The starting design was a helical minibinder of 66 residues, set against a GST N-terminal domain-containing protein from Alphaproteobacteria. All structures and binding outcomes described here are computational predictions, and none comes from an assay.

Target sequence: MVGKPVLYGATGCGSAVVEAAFILAGMDYDYVDANPWVPSDGLTALQSINPLVQVPTLVLPDGAVMTESVAILLWILDRCPGRLGPGPDEPLRPAFLRWLVYLPAAIYPMYTVRDFVDQWVTGEAAMAELKQSTVNRILLCWKTMEAALRPTPETWMLGTADLTALDLYVGMMTRWTPGRDAIRAVAPGIIAVAERVDRDPRVMALWRRHFPDGYVDS

Starting binder sequence: SELMRRARELLPLMTPSQRKGFIEFLEAAVKYGVSDAKFRKLLYHYPNRYFSDEDQERMGVAALFQ

A model of the two together, with the target as the first chain:
């Protein structure tokens, strides 16, 4: 195999957690800026390999194309066993998988609908209503996760000694509108974890590039 | 275009990093020759992605489309 994995990503988008995982795993990768909102050669290249034109999209060293942020994260974790999450036989593995998938399956779609309400409904009143309804669902999902996991300022999301990919994902996703202040009102422990992720020196530089002013819609 | 001109009028209301990103967005739209219709669509979505709801309200983003 002659190349590094190639990650197609965009500032402030779901690809940021994949970059964080590569960095913390000590894995090298190439990056292509393929912002779906900003015309570029990188976006044109993404369109040729992913019909949905979504980031993250990963081209593996063998040329295969891999999508879905959590699938990519699990691919990374398989290549750094014992880091960024419990292994397959550890007691926390089922909870890790459940909550890691919860983010892109339960919460993320509401962020996307909120960003693109005009693709779902027509008319200013309906769009405003959908935008508010998706925000309400986002906050309910964070509140539900908070109640289930009860994280504290002294812990990570699963009570592990070290951070996992779940913590990285929380750190990224809580930056998206409605933003960390709104989420703190219903999930203060989750936000404490997100702030702890921010203080990791390897993540800090990456987060400044992705979230220079704190809030980015998905 | 008129929409492009009005969009540029929002720049002073942005933080330095918001302004840099928005200028890059506007310059990309010009460089790649996007139609007025495509630009309107991109301009509708870009602030939802990169500006908080509070910032969009403060900037008057919704008024661009009236």
């Amino acid at each position: 195999m002659v190349g590094k994995p190639v990650l197609y990503g965009a500032t402030g988008c779901g690809s940021a957690v994949v970059e964080a995982a590569f960095i913390l795993a000590g894995m090298d990768y190439d990056y292509v800026d393929a912002n779906p909102w900003v015309p570029s050669d990188g976006l044109t290249a993404l369109q040729s390999i992913n019909p949905l034109v979504q980031v993250p999209t990963l081209v593996l060293p063998d040329g295969a194309v891999m999508t879905e942020s959590v699938a990519i994260l699990l691919w990374i974790l398989d290549r750094c066993p014992g880091r960024l999450g419990p292994g397959p036989d550890e007691p926390l593995r089922p909870a890790f998988l459940r909550w890691l998938v919860y983010l892109p399956a339960a919460i993320y779609p509401m962020y996307t609908v909120r960003d693109f309400v005009d693709q779902w409904v027509t008319g200013e009143a309906a769009m405003a209503e959908l935008k508010q309804s998706t925000v309400n669902r986002i906050l309910l999902c964070w509140k539900t996760m908070e109640a289930a996991l009860r994280p504290t300022p002294e812990t990570w999301m699963l009570g592990t000694a070290d951070l996992t990919a779940l913590d990285l994902y929380v750190g990224m996703m809580t930056r998206w509108t409605p933003g960390r202040d709104a989420i703190r009102a219903v999930a203060p422990g989750i936000i404490a974890v997100a702030e702890r992720v921010d203080r990791d020196p390897r993540v800090m530089a990456l987060w400044r590039r992705h979230f220079p002013d704190g809030y980015v819609d998905s | 275009s008129e929409l492009m001109r009005r969009a540029r009028e929002l720049l002073p209301l942005m933080t330095p990093s918001q302004r840099k990103g928005f200028i890059e967005f506007l310059e990309a739209a010009v460089k790649y020759g996007v139609s007025d219709a495509k630009f309107r669509k991109l301009l509708y979505h870009y602030p939802n992605r990169y500006f908080s709801d509070e910032d969009q309200e403060r900037m008057g983003v919704a008024a661009l489309f009236q």

The binder's third helix supplied much of the interface. Its Leu42, Tyr46, Arg49 and Tyr50 lay against two target loops, Thr11 to Cys13 and Asn35 to Ser40, while its Tyr44, His45 and Asn48 faced the target around Asp115 and Asp118. From the second helix, Phe25 rested on target Val38, and Tyr32 hydrogen-bonded to target Asp41. Binder Thr15 and Ser17 hydrogen-bonded to target Asp213, and binder Asp53 paired with target Arg114.

Each round mutated the best design so far, called the template, and was compared with it.

## Round 1: H45R and R49F

Together, H45R and R49F left predicted affinity about the same. In the third helix, Arg45 replaced the histidine's hydrogen bond to target Asp118 with a salt bridge. Phe49 gave up the arginine's hydrogen bond to the backbone of target Gly12 and lay against Cys13, Trp37 and Asp115. This pair alone could not distinguish two neutral mutations from two that cancelled. Neither was kept.

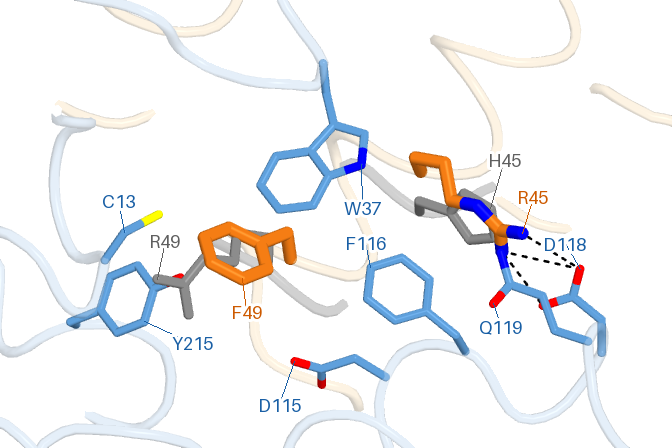
H45R and R49F, with old side chains in gray, new ones in orange, and target residues including Trp37 and Asp118 in blue. Dashes in these pictures mark polar contacts in a single prediction; a bond that most other predictions lack is treated as absent in the text.

## Round 2: D53A

Predicted affinity was lower with D53A. Alanine removed the salt bridge from the fourth helix to target Arg114. Binder Asn48 also lost its hydrogen bond to the backbone of target Asp115, and binder Arg49 its contact with target Cys13, suggesting that the charge pair steadied the neighbouring helix. Asp53 stayed.

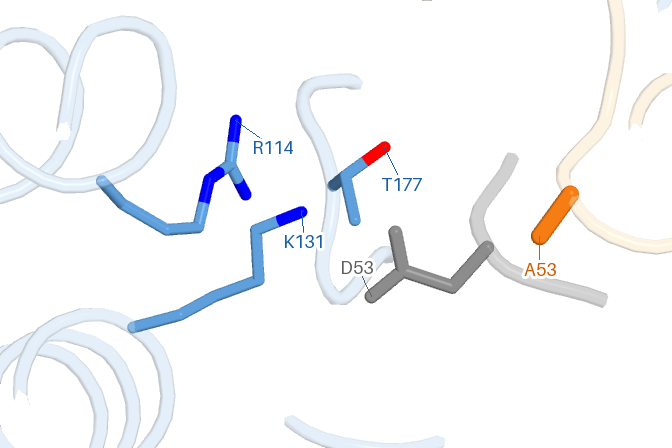
D53A beside target Arg114, Lys131 and Thr177.

## Round 3: Y46E and Q56R

Combining Y46E with Q56R made predicted affinity far lower, and the variant could not be placed reliably. Tyr46 had rested on target Val38, whereas Gln56, in the fourth helix, had no lasting partner. A charge beside the nonpolar valine was the likelier problem, although the mutations were not separated. Both were dropped.

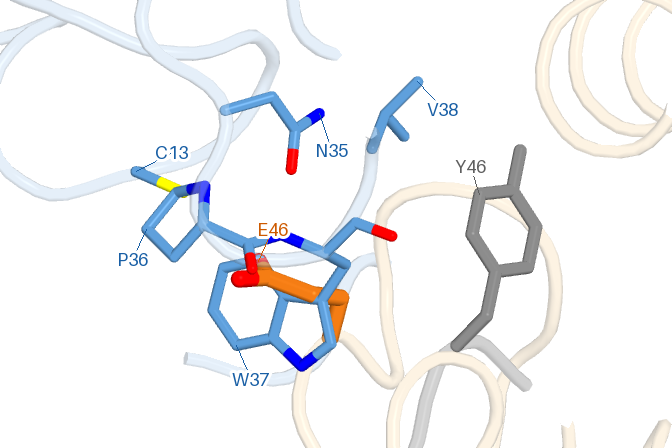
Y46E laid onto the template's pose, near target Trp37 and Val38.

## Round 4: S52E

S52E gave much lower predicted affinity and was discarded. Ser52, in a binder loop, had only grazed target Thr177, yet the variant had no dependable binding mode. That faint contact does not explain the loss. Possibly the serine capped the start of the fourth helix, or glutamate was too large.

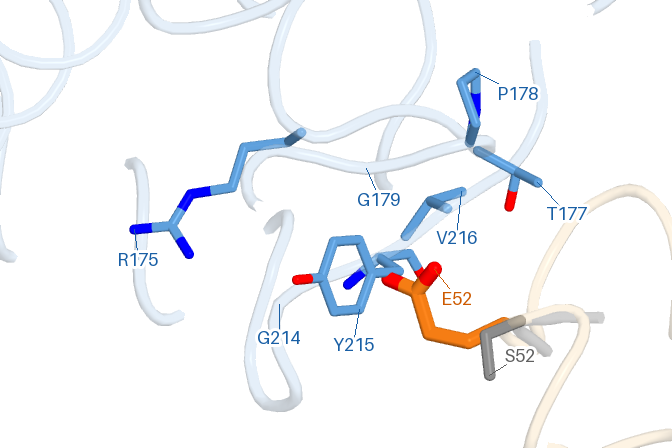
S52E laid onto the template's pose, near target Arg175, Thr177 and Pro178.

## Round 5: Y32R and R49Y

With Y32R and R49Y, predicted affinity fell far below the template's. Tyr32 had covered target Pro39 and Ser40 and hydrogen-bonded to both the side chain and backbone of Asp41. Binder Arg49 had engaged target Gly12, Cys13 and Trp37. With two contact sites altered and no trustworthy pose, the loss could not be assigned to either. The template stood.

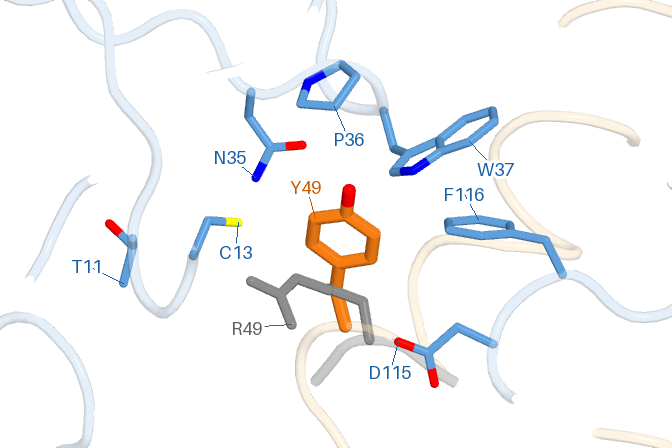
R49Y among target Cys13, Trp37 and Asp115.

## Round 6: R49F

On its own, R49F produced higher predicted affinity and entered the template. The arginine's hydrogen bond to the backbone of target Gly12 gave way to a ring seated against Gly12, Cys13 and Trp37. This largely nonpolar patch probably suited phenylalanine better than a charged side chain. Nearby, binder Tyr46 gained contact with target Trp37, and binder His45 and Asn48 gained hydrogen bonds to the target's Asp115 backbone and Arg114, respectively.

The variant in round 1 differed from this one only by H45R, which had therefore offset the benefit despite forming a salt bridge.

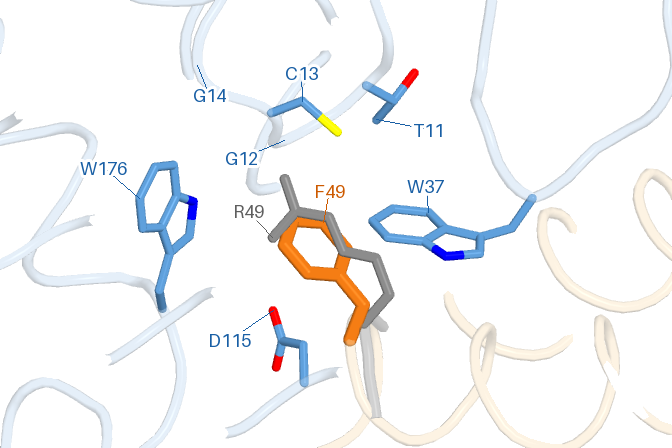
R49F with target Gly12, Cys13, Trp37 and Trp176.

## Round 7: P47L

P47L raised predicted affinity and was carried forward. Neither residue made steady contact with the target, so the effect was probably indirect. Proline lacks the backbone NH used in helical hydrogen bonding, and leucine may have regularized the third helix. The hydrogen bonds gained in round 6 disappeared, while binder Thr15 settled against target Asp213 and binder His45 against target Asp118.

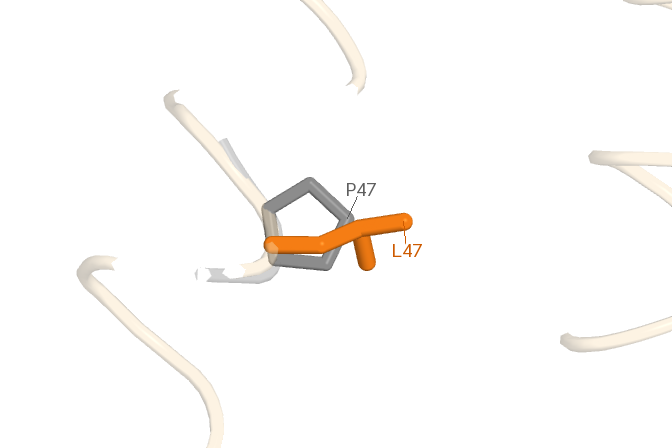
P47L, with no target residue near enough to be drawn.

## Round 8: D36E

Predicted affinity was essentially unchanged by D36E. Both acidic side chains lacked a regular target partner at this third-helix position, and the charge was conserved. Binder Tyr50 lost its packing against target Thr11 without evident cost. The template retained Asp36.

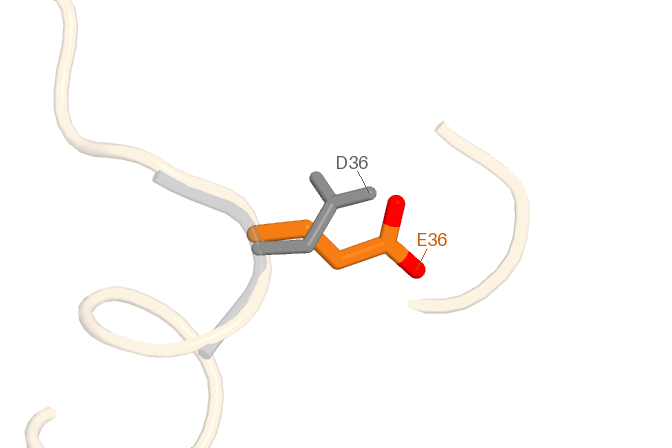
D36E, with no target residue within drawing range.

## Round 9: Y50P

Y50P lowered predicted affinity sharply, leaving no credible pose. Tyr50 had hydrogen-bonded to target Asn35 and the backbone of Thr11, with its ring against Thr11 and Trp37. Proline could not reproduce those hydrogen bonds or that reach, and may also have distorted the end of the third helix. Tyrosine was kept.

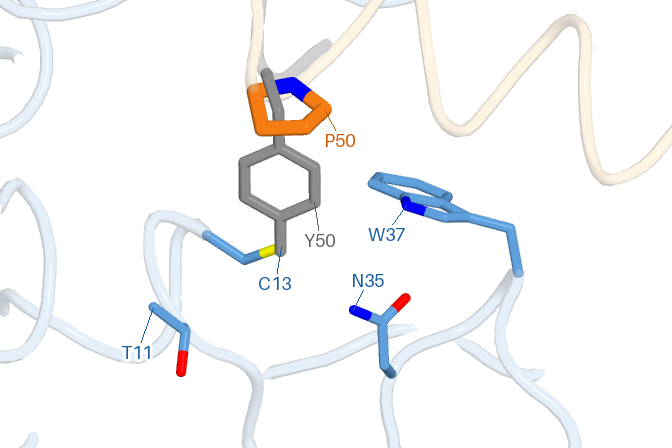
Y50P facing target Thr11, Asn35 and Trp37.

## Round 10: Y44K

Y44K made little difference to predicted affinity and was not adopted. The tyrosine had leaned on target Asp118, which lysine scarcely reached despite its opposite charge. Among other shifts, target Lys131 lost a hydrogen bond to binder Asn48 and gained a salt bridge with binder Asp53, so gains and losses may have balanced.

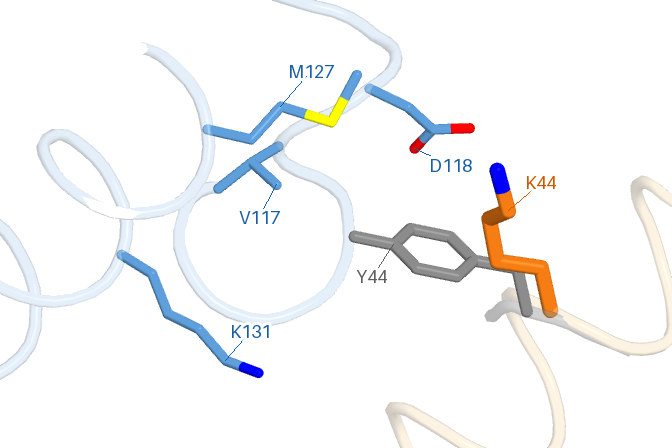
Y44K near target Val117, Asp118 and Lys131.

## Round 11: F25V and F49Q

Far lower predicted affinity followed F25V and F49Q, and both were rejected. Val25 only brushed target Trp37 and Val38, where phenylalanine had made fuller contact. Gln49 hydrogen-bonded to target Trp37 but surrendered the ring's packing against Gly12, Cys13, Trp37 and Trp176. Given round 6, losing Phe49 was a plausible main cause, though it was not isolated.

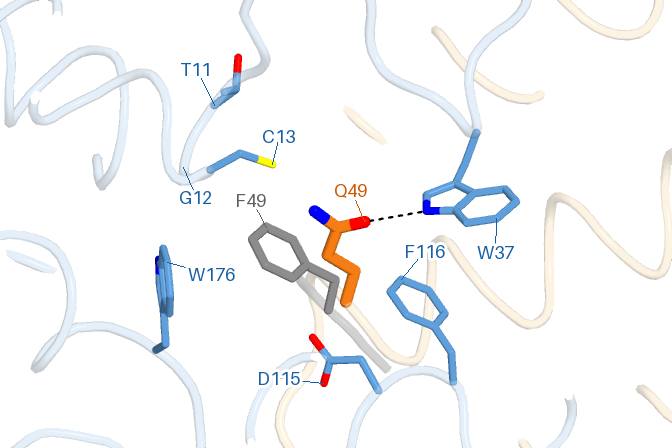
F49Q among target Gly12, Cys13, Trp37 and Trp176.

## Round 12: F51Q

The F51Q variant had much lower predicted affinity. Phe51, in the loop after the third helix, had made only marginal contact with target Thr177. With glutamine that contact lapsed, the binder shifted, and its Thr15 stopped packing against target Asp213. The ring may have supported the binder's own fold, and it remained in the template.

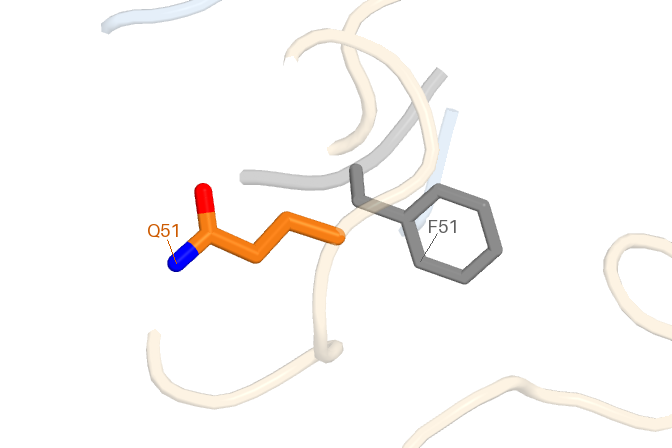
F51Q, with no target residue close enough to show.

## Round 13: Q66R

After Q66R, predicted affinity held about level. The binder's last residue went from skimming target Glu124 to forming a salt bridge with it. A charge pair at a chain end, probably mobile and exposed to water, often contributes little. Gln66 was retained.

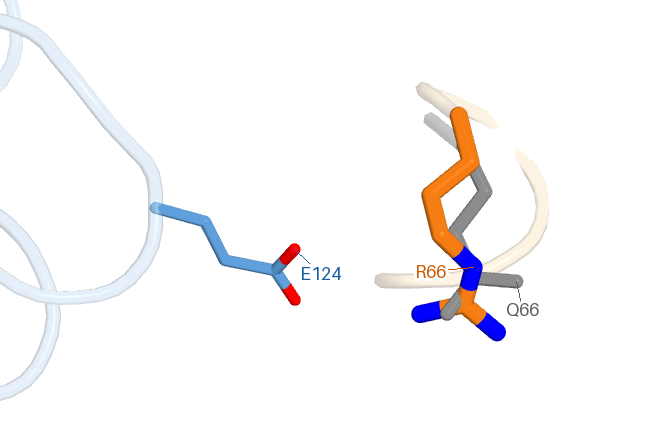
Q66R next to target Glu124.

## Round 14: L42A and Y46F

L42A with Y46F lowered predicted affinity, so the template stood. Leu42 had nestled against target Trp37 and Pro39, whereas alanine hardly reached Trp37. Phe46 preserved the tyrosine's contacts with target Trp37 and Val38. This pattern pointed to the lost leucine bulk, although a role for the tyrosine hydroxyl could not be excluded.

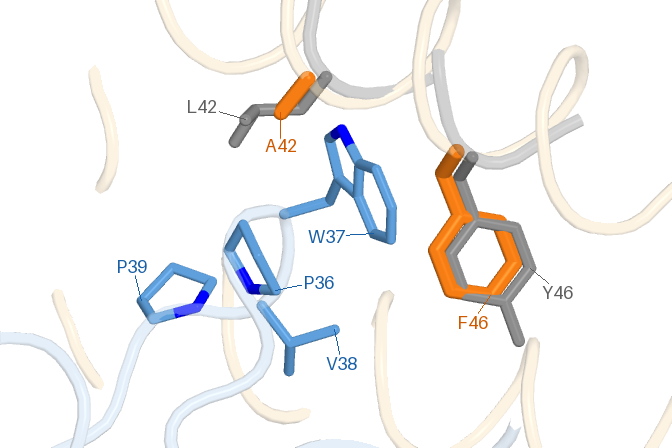
L42A and Y46F along target Trp37, Val38 and Pro39.

## Round 15: E24D and Y50R

For E24D and Y50R, predicted affinity was far lower. Shortening the second helix's Glu24 removed only a faint contact with target Val38. Arg50 kept the hydrogen bond to the backbone of target Thr11 but lost the one to Asn35, along with the ring packing. New polar contacts elsewhere did not compensate. In light of round 9, losing Tyr50 was the more probable cause. Neither mutation was kept.

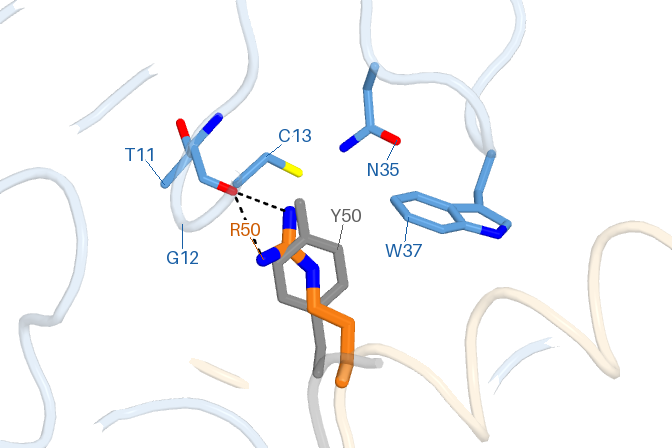
Y50R beside target Thr11, Asn35 and Trp37.

## Round 16: I23S and F25A

I23S and F25A together gave higher predicted affinity, and both joined the template. Position 23, in the second helix, had no persistent target contact before or after. Ala25 still met target Val38 but no longer reached Trp37. The contacts do not explain the gain, and neither mutation can be credited alone. Smaller side chains may have let the helix sit more comfortably.

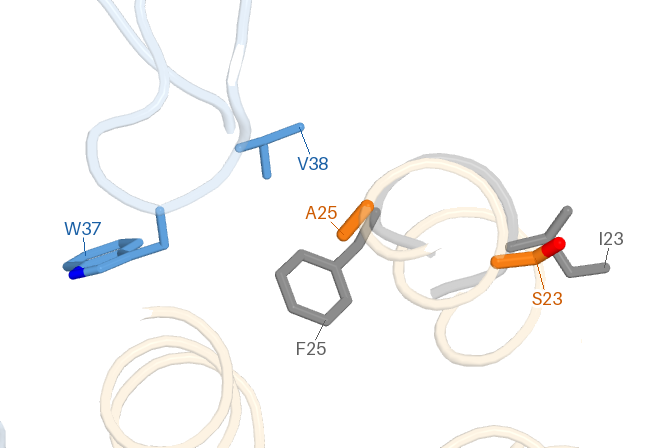
I23S and F25A with target Trp37 and Val38.

## Round 17: Y44F

Y44F left predicted affinity much as it was. Phenylalanine lay against target Val117 and Asp118 just as tyrosine had, suggesting that the hydroxyl mattered little. Binder Asp53 gained a salt bridge with target Lys131 to no clear benefit, and Tyr44 stayed.

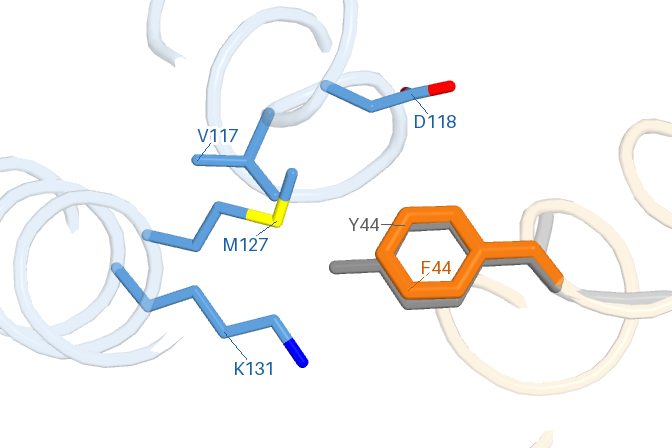
Y44F against target Val117 and Asp118.

## What the predictions favor

The best design was the template from round 16, carrying I23S, F25A, P47L and R49F. Its predicted affinity was far higher than the starting design's, and its interface was modelled with confidence.

Final binder sequence: SELMRRARELLPLMTPSQRKGFSEALEAAVKYGVSDAKFRKLLYHYLNFYFSDEDQERMGVAALFQ

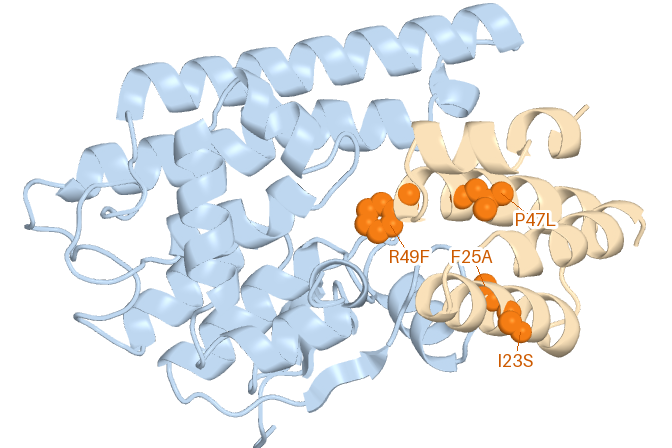
The final complex, with the target in pale blue, the binder in pale orange and the side chains changed by I23S, F25A, P47L and R49F as orange spheres.

The predictions favor a helix that surrounds target Trp37 with nonpolar and aromatic side chains. On the binder, that means phenylalanine at 49, tyrosine at 50 for both its ring and its hydrogen bonds, and, judging from paired mutations, leucine at 42 and an aromatic ring at 46. Every variant that introduced a charged residue, glutamine or proline into this cluster had far lower predicted affinity.

Around that core, they favor keeping binder Asp53 opposite target Arg114, and histidine over arginine at binder position 45, facing target Asp118. The best design also retained hydrogen bonds from binder Tyr32 to target Asp41, from binder Asn48 to target Asp115 and Lys131, and from binder Thr15 and Ser17 to target Asp213, though none was tested alone. Binder positions 36, 44 and 66 tolerated the mutations tried, and extra salt bridges brought no clear gain.

Binder residues with little target contact mattered too. The predictions favor leucine over proline at 47 and the small pair Ser23 and Ala25, and they argue against glutamine in place of Phe51 or glutamate in place of Ser52, in the loop that follows the main binding helix.